# Editing a nanobody against Xenopus ASC

A methionine just short of the target's C-terminus is the landmark of this site, sitting where a helix gives way to a short tail. The target is Xenopus apoptosis-associated speck-like protein containing a CARD (ASC), possibly a single domain of it.

Target sequence: MGLQQSKMLPTKTADDLINKLPRSTLRETLVKTLEMLGRGQFNEFKERLSGWDVSPGYERIPMGSLQGADVGKVADLIIDYYKNSYGVKVTLGVLGAIGAKSAANHLEKIKEMSL

Starting nanobody: EVQLQASGGGFVQPGGSLRLSCAASGATSNTLITGWFRQAPGKEREFVSAIFEFLGGYHYYADSVKGRFTISRDNSKNTVYLQMNSLRAEDTATYYCAWGQSRRSGSRFDYWGQGTQVTVSS

Modelled complex:
């Protein structure tokens, strides 16, 4: 426990990198991630996202905004509501909750970008 | 296993240019990042530049080389390049390419090339 510390990467460094990403780069990454979902999983993603227990200071995305939305619109909403770092965190959480392991693993690579 | 072949070093006058190449072969399907590091005699190895296979080829530069060096990738040849312009004496070092896979490693970079010498002198 003491001397055998967990091998945690500095979260602050990865968050800083994620927050500096251009919007277009992050948007493309989210779109490609969400495109890995089948139609049923994507609908489940939207439902879970609208009900997500977001941190204080953030608002939930209304289901009315997500109804009929394609992956591009959903990515835009995530970035608009949650910005870069928190938007990634929420997206990973929702992907995990719906069991979309391949999509979650794809997006998780973003946390490996810190040097 | 991944094998890295770094090449393109040489002797150049201050203000000159060189282009380094890092060709990767072997089990490269899980590539995440390729980077360049350099080490001058008696100094610690320092980061120069890196490029990701993810995020549309997002890339970085150390402050000391920003604006003078350009990293790029030729996906058709599994090769990463470092174009070095406006070279200075302080750029003299052995340049190493390094490769890292997506997760499962304690180190960001899992494999290292043998290095190529860059000497900037009048």
């Amino acid at each position: 426990m003491g001397l055998q510390q967990s091998k945690m990467l500095p979260t602050k460094t990865a968050d800083d990198l994620i927050n500096k990403l251009p919007r277009s780069t992050l948007r493309e990454t989210l779109v490609k991630t969400l495109e890995m979902l089948g139609r049923g999983q994507f609908n489940e993603f939207k439902e879970r996202l609208s009900g997500w227990d977001v941190s204080p200071g953030y608002e939930r995305i209304p289901m009315g905004s997500l109804q009929g939305a394609d992956v591009g619109k959903v990515a835009d909403l995530i970035i608009d509501y949650y910005k870069n770092s928190y938007g990634v965190k929420v997206t990973l959480g929702v992907l995990g909750a719906i069991g979309a392991k391949s999509a979650a693993n794809h997006l998780e690579k973003i946390k490996e970008m810190s040097l | 296993e991944v094998q890295l072949q770094a090449s393109g070093g040489g002797f150049v006058q201050p203000g000159g240019s060189l282009r380094l190449s890092c060709a990767a072969s072997g089990a490269t399907s899980n590539t995440l990042i390729t980077g360049w590091f350099r080490q001058a005699p008696g100094k610690e190895r320092e980061f120069v530049s890196a490029i990701f296979e993810f995020l549309g080829g997002y890339h970085y530069y150390a402050d000391s080389v920003k604006g003078r060096f350009t990293i790029s990738r030729d996906n058709s040849k599994n090769t990463v390049y470092l174009q070095m312009n406006s070279l200075r004496a302080e750029d003299t070092a052995t340049y190493y390419c390094a490769w890292g896979q997506s997760r499962r490693s304690g180190s960001r970079f899992d494999y290292w090339g043998q290095g190529t010498q860059v000497t900037v002198s009048s």

Numbering runs sequentially along each chain, without an antibody scheme. All structures and outcomes here reflect a prediction model's reading of the interface, and none comes from an experiment.

That methionine, target Met113, initially meets the binder's Phe52, Leu55 and Tyr58 in CDR2, while framework Tyr60 hydrogen-bonds to its backbone. CDR3 hydrogen-bonds to target Glu112.

## Round 1: L32V+L55F+S102A

Binder Leu32 rests against target Glu112, and Ser102 hydrogen-bonds to it. Leu55 sits among target Leu21, Thr29, Ile110 and Met113. The variant scores below the start, and the model cannot place it reliably. Crowding at 55 or the missing serine hydroxyl could be responsible.

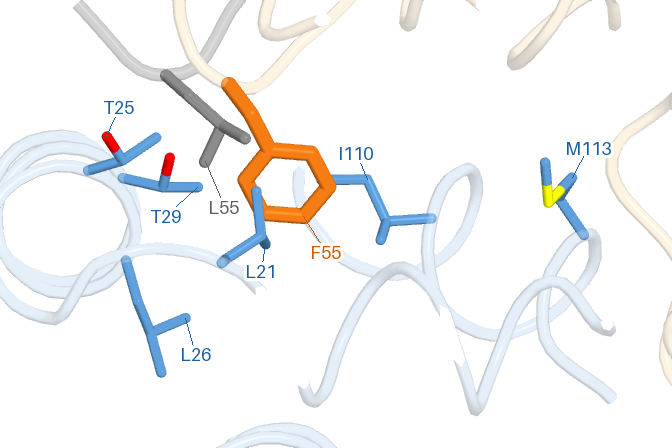
L55F, with the old side chain gray, the new one orange, and target residues including Leu21, Thr29, Ile110 and Met113 blue. Throughout, dashed lines are the polar contacts of just the one model drawn; only those that persist from model to model count as bonds in the text.

## Round 2: Y58W+R103P+S105T

Binder Tyr58 contacts target Leu21 and Met113. In CDR3, Arg103 lies against target Glu112 and bonds to it through its own backbone, while Ser105 has no lasting contact. This scores above the start, and all three edits carry forward.

The pose shifts. Trp58 covers target Lys20, Leu21, Pro22 and Thr25, Pro103 still meets Glu112 without the hydrogen bond, and Thr105 stays free. The broader indole ring plausibly helps, though no edit is isolated here.

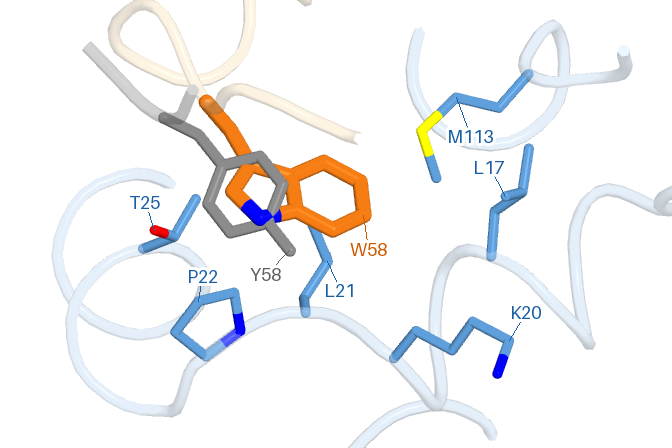
Y58W beside target Lys20, Leu21, Pro22 and Thr25.

## Round 3: I33S+P103R

In CDR1, Ile33 grazes target Leu115, while binder Pro103 leans on target Glu112. The pair scores far below the best design so far, with no dependable pose. Arginine at 103 is compatible with the starting pose, so suspicion falls partly on the polar serine, though losing proline's stiffness may also matter.

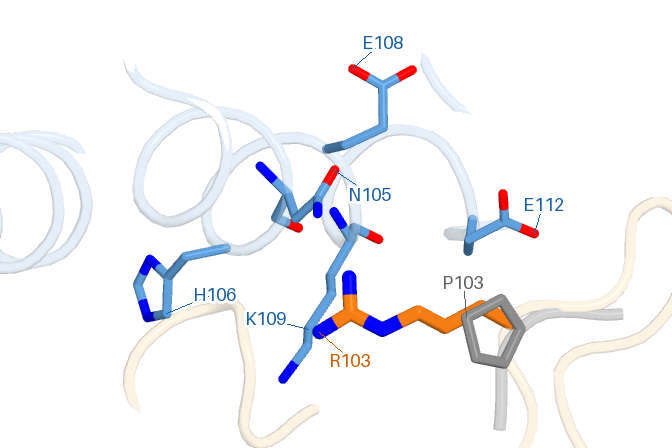
P103R laid onto the earlier pose, near target Lys109 and Glu112.

## Round 4: R104Y+F109Y

In CDR3, Arg104 brushes target Glu112 and Phe109 packs against target Leu115. By the model, the variant is less likely to bind than the best design so far. Tyr104 gains a backbone hydrogen bond to Glu112, but Tyr109 only skims target Ser114 and Leu115. The lost nonpolar packing may outweigh the new bond.

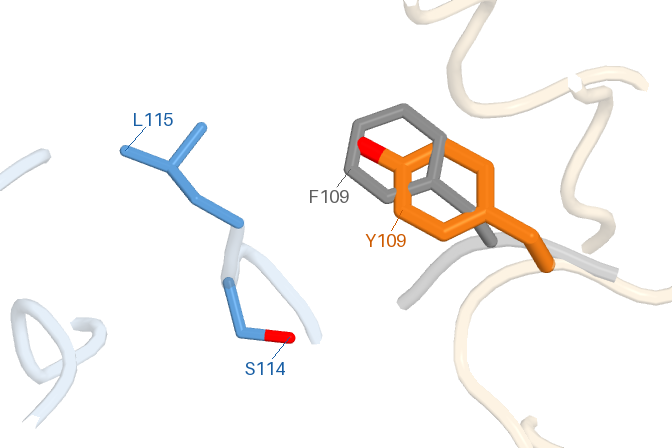
F109Y beside target Ser114 and Leu115.

## Round 5: L32N+F52W

Binder Leu32 now just reaches target Lys109, and Phe52 lies against target Leu17, Met113 and Leu115. The result falls below the best design so far. Asn32 grazes target Glu112 and Trp52 keeps the same partners, while binder Trp58 trades target Lys20 for Met113. The larger ring may be nudging its CDR2 neighbor aside.

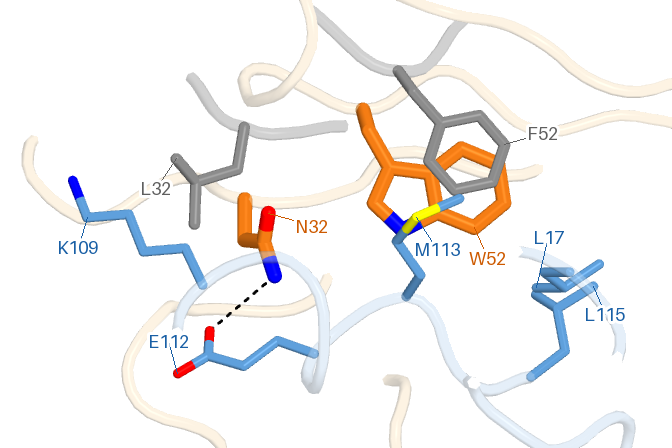
F52W and L32N with target Leu17, Glu112, Met113 and Leu115.

## Round 6: L32W+F54I

Binder Leu32 lightly contacts target Lys109, and CDR2's Phe54 rests on target Lys109 and Ile110. This scores far below the best design so far. Ile54 keeps both partners and Trp32 brushes target Lys109 and Glu112, so the contacts do not explain the drop.

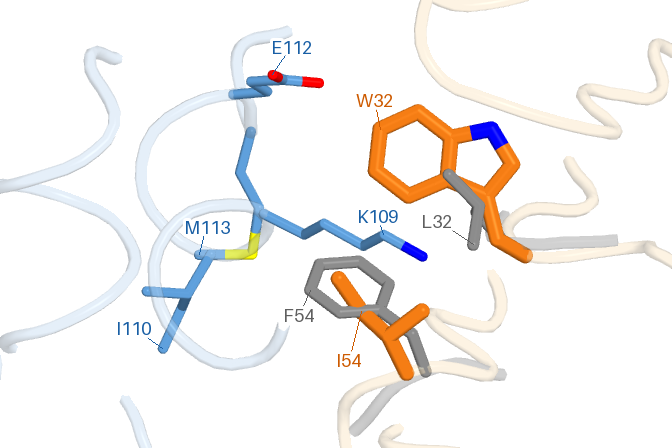
F54I and L32W near target Lys109, Ile110 and Glu112.

## Round 7: L32M+L55I

Binder Leu32 skims target Lys109, while Leu55 occupies the hollow between target Leu21, Thr29, Ile110 and Met113. The model finds this variant far less likely to bind than the best design so far and settles on no pose. Isoleucine branches closer to the backbone and may fit poorly, but Met32 could share the blame.

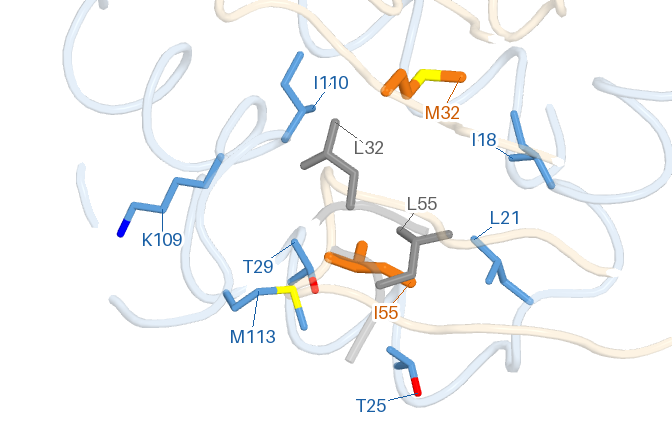
L55I and L32M with target Leu21, Thr29, Lys109 and Ile110.

## Round 8: I33S+W58F+S107K

Binder Ile33 grazes target Leu115, Trp58 spans target Lys20, Leu21, Pro22 and Thr25, and CDR3's Ser107 has no regular partner. The combination lands far below the best design so far, without a reliable placement. Shrinking either hydrophobic side chain could account for it, as could the added charge.

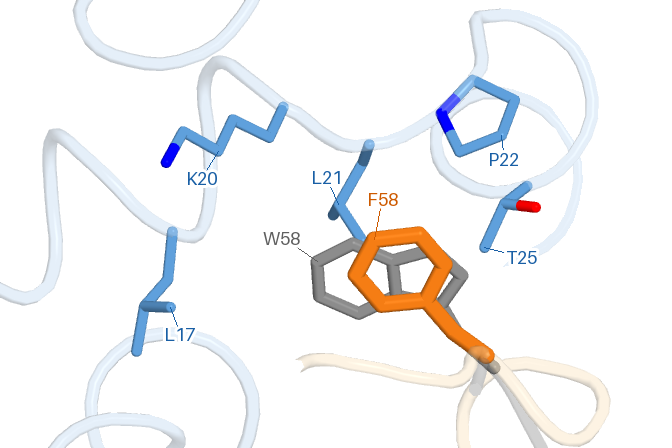
W58F near target Lys20, Leu21, Pro22 and Thr25.

## Round 9: W58F

Only binder Trp58 changes, over the same patch around target Leu21. This too scores far below the best design so far, with the pose unresolved, so W58F alone suffices for a large loss. Since tyrosine supports a pose in the starting design, a polar group on the ring may matter alongside its area.

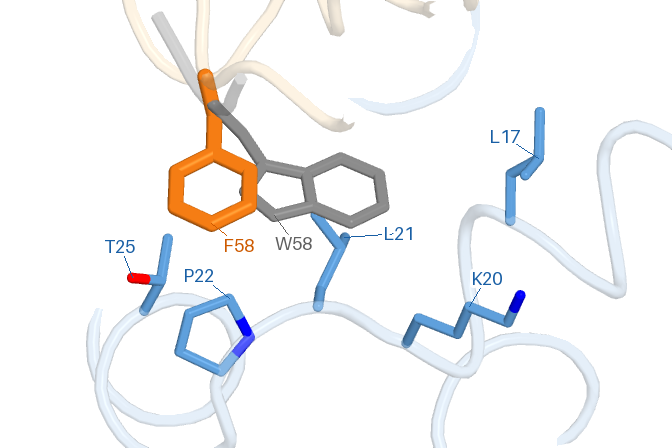
W58F with target Leu17, Lys20, Leu21, Pro22 and Thr25.

## Round 10: L32F+G106A+F109A

Binder Leu32 brushes target Lys109, CDR3's Gly106 has no persistent contact, and binder Phe109 sits against target Leu115. The variant is far less likely to bind than the best design so far, by the model, and no clear pose emerges. Removing the ring at 109 or restricting the glycine may unsettle CDR3, and Phe32 could contribute.

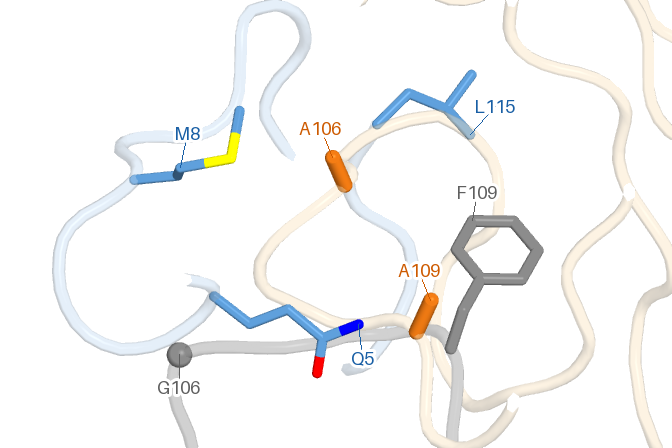
F109A and G106A laid onto the earlier pose, with target Gln5, Met8 and Leu115.

## Round 11: G100I

Gly100, at the base of CDR3, makes no steady contact with the target. The edit scores above the best design so far and is kept.

Ile100 has no steady contact either, but the pose shifts. Binder Ile33 reaches target Met113, Ser102's backbone hydrogen-bonds to target Lys109, and Arg108 bonds to the backbone of target Ser114. Binder Phe109 loses its packing with target Leu115. The effect looks indirect, perhaps through a stiffer or reshaped loop.

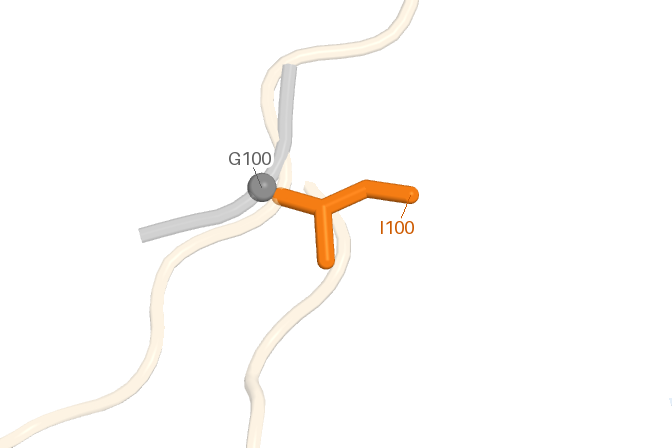
G100I, with no target residue near enough to draw.

## Round 12: G106S

Binder Gly106 now grazes target Glu112. Serine scores far below the best design so far and leaves the placement uncertain. So faint a contact explains little, but the loop may need backbone angles that glycine adopts most easily.

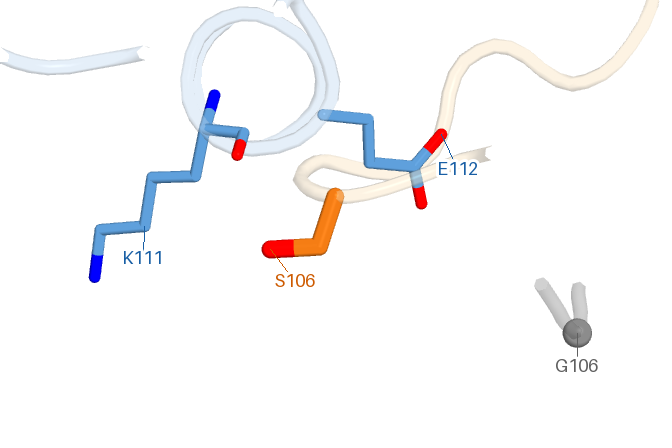
G106S laid onto the earlier pose, near target Lys111 and Glu112.

## Round 13: P103V+R104N

Binder Pro103's backbone hydrogen-bonds to target Lys109, which Arg104 just reaches. The model rates the pair far below the best design so far and offers no convincing pose. Proline may hold its carbonyl ready for that bond, though losing arginine's charge could also count.

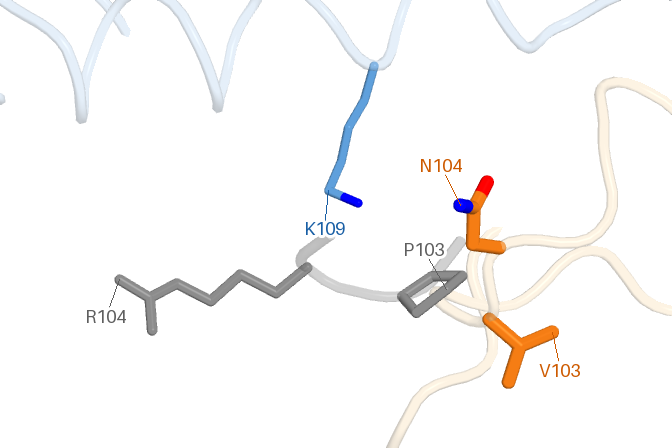
P103V and R104N laid onto the earlier pose, beside target Lys109.

## Round 14: L32P+I33V+P103F

Binder Leu32 rests on target Glu112, Ile33 meets target Met113 and Leu115, and Pro103 bonds to target Lys109. Together the edits score far below the best design so far.

The nanobody moves. Pro32 meets target Glu108, Val33 loses steady contact, and Phe103 finds a new patch including target Ile18, Val88 and Glu108. Binder Phe47 and Phe52 release target Leu115, and Phe52 also leaves Met113. The new contacts apparently cannot replace the hold on the tail.

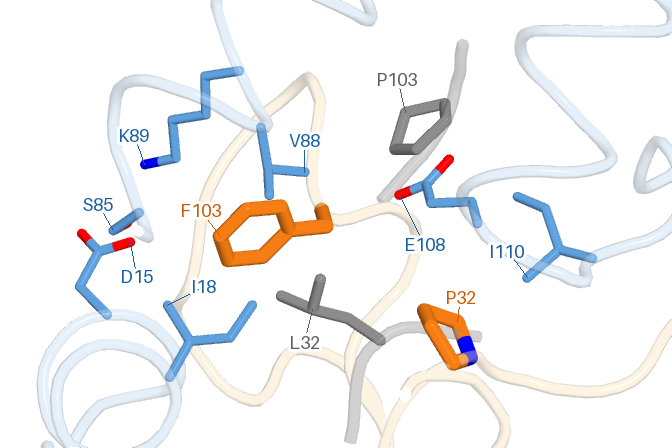
P103F and L32P, with the old binder laid onto the new pose, near target Ile18, Val88 and Glu108.

## Round 15: L55S

Binder Leu55 still nestles among target Leu21, Thr29, Ile110 and Met113. By the model, the serine variant is far less likely to bind than the best design so far, and it has no trustworthy pose. A small polar side chain probably leaves this largely nonpolar hollow unfilled.

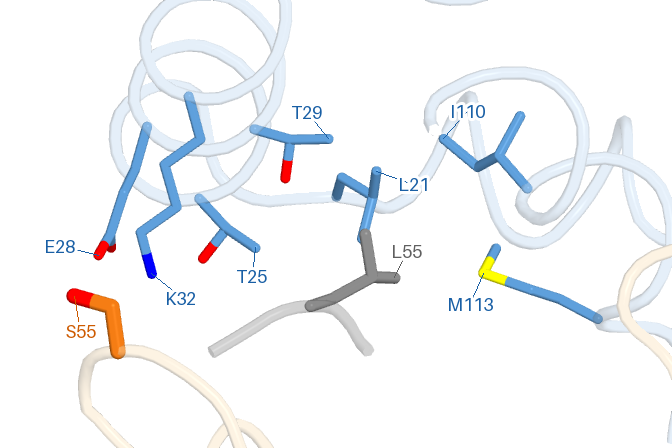
L55S laid onto the earlier pose, among target Leu21, Thr29, Ile110 and Met113.

## Round 16: I33M+Q101G

Binder Ile33 contacts target Met113 and Leu115, while CDR3's Gln101 has no consistent partner. The pair scores above the best design so far, and both edits stay. Met33 packs only against Leu115 and Gly101 remains free, so contacts do not explain the gain. A more adaptable side chain or backbone may ease the fit.

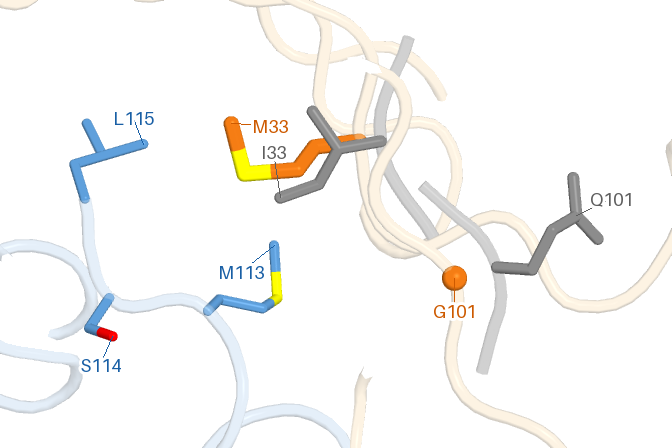
I33M and Q101G with target Met113, Ser114 and Leu115.

## The design with I33M+Y58W+G100I+Q101G+R103P+S105T

Round 16 gives the best design overall, which scores far above the start and has a confidently predicted interface.

Final nanobody: EVQLQASGGGFVQPGGSLRLSCAASGATSNTLMTGWFRQAPGKEREFVSAIFEFLGGWHYYADSVKGRFTISRDNSKNTVYLQMNSLRAEDTATYYCAWIGSPRTGSRFDYWGQGTQVTVSS

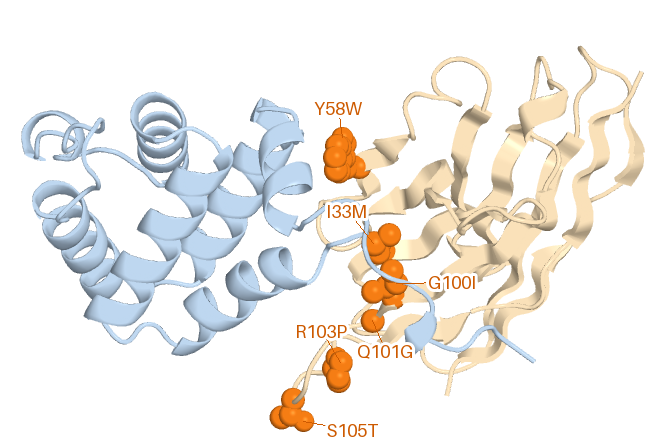
The whole final complex, with the target pale blue, the binder pale orange and side chains that differ from the start as orange spheres.

## What this target wants

The predictions favor a hydrophobic grip on target Met113 and Leu115, supplied by binder Met33, Phe47, Phe52, Phe54, Leu55 and Tyr60. Single edits make the clearest case for leucine at 55, filling the hollow beside Met113, and tryptophan at 58, spread over the patch around target Leu21.

In CDR3, the favored design hydrogen-bonds through Ser102 and Arg108 to target Glu112 and Ser114. Loop shape appears to matter too: the model prefers isoleucine to glycine at 100, and glycine to serine at 106. Every variant replacing binder Leu32 or Pro103 scores lower, although always alongside other edits.

The predictions argue against serine at 55, phenylalanine at 58, and new contacts that come at the cost of the target's tail.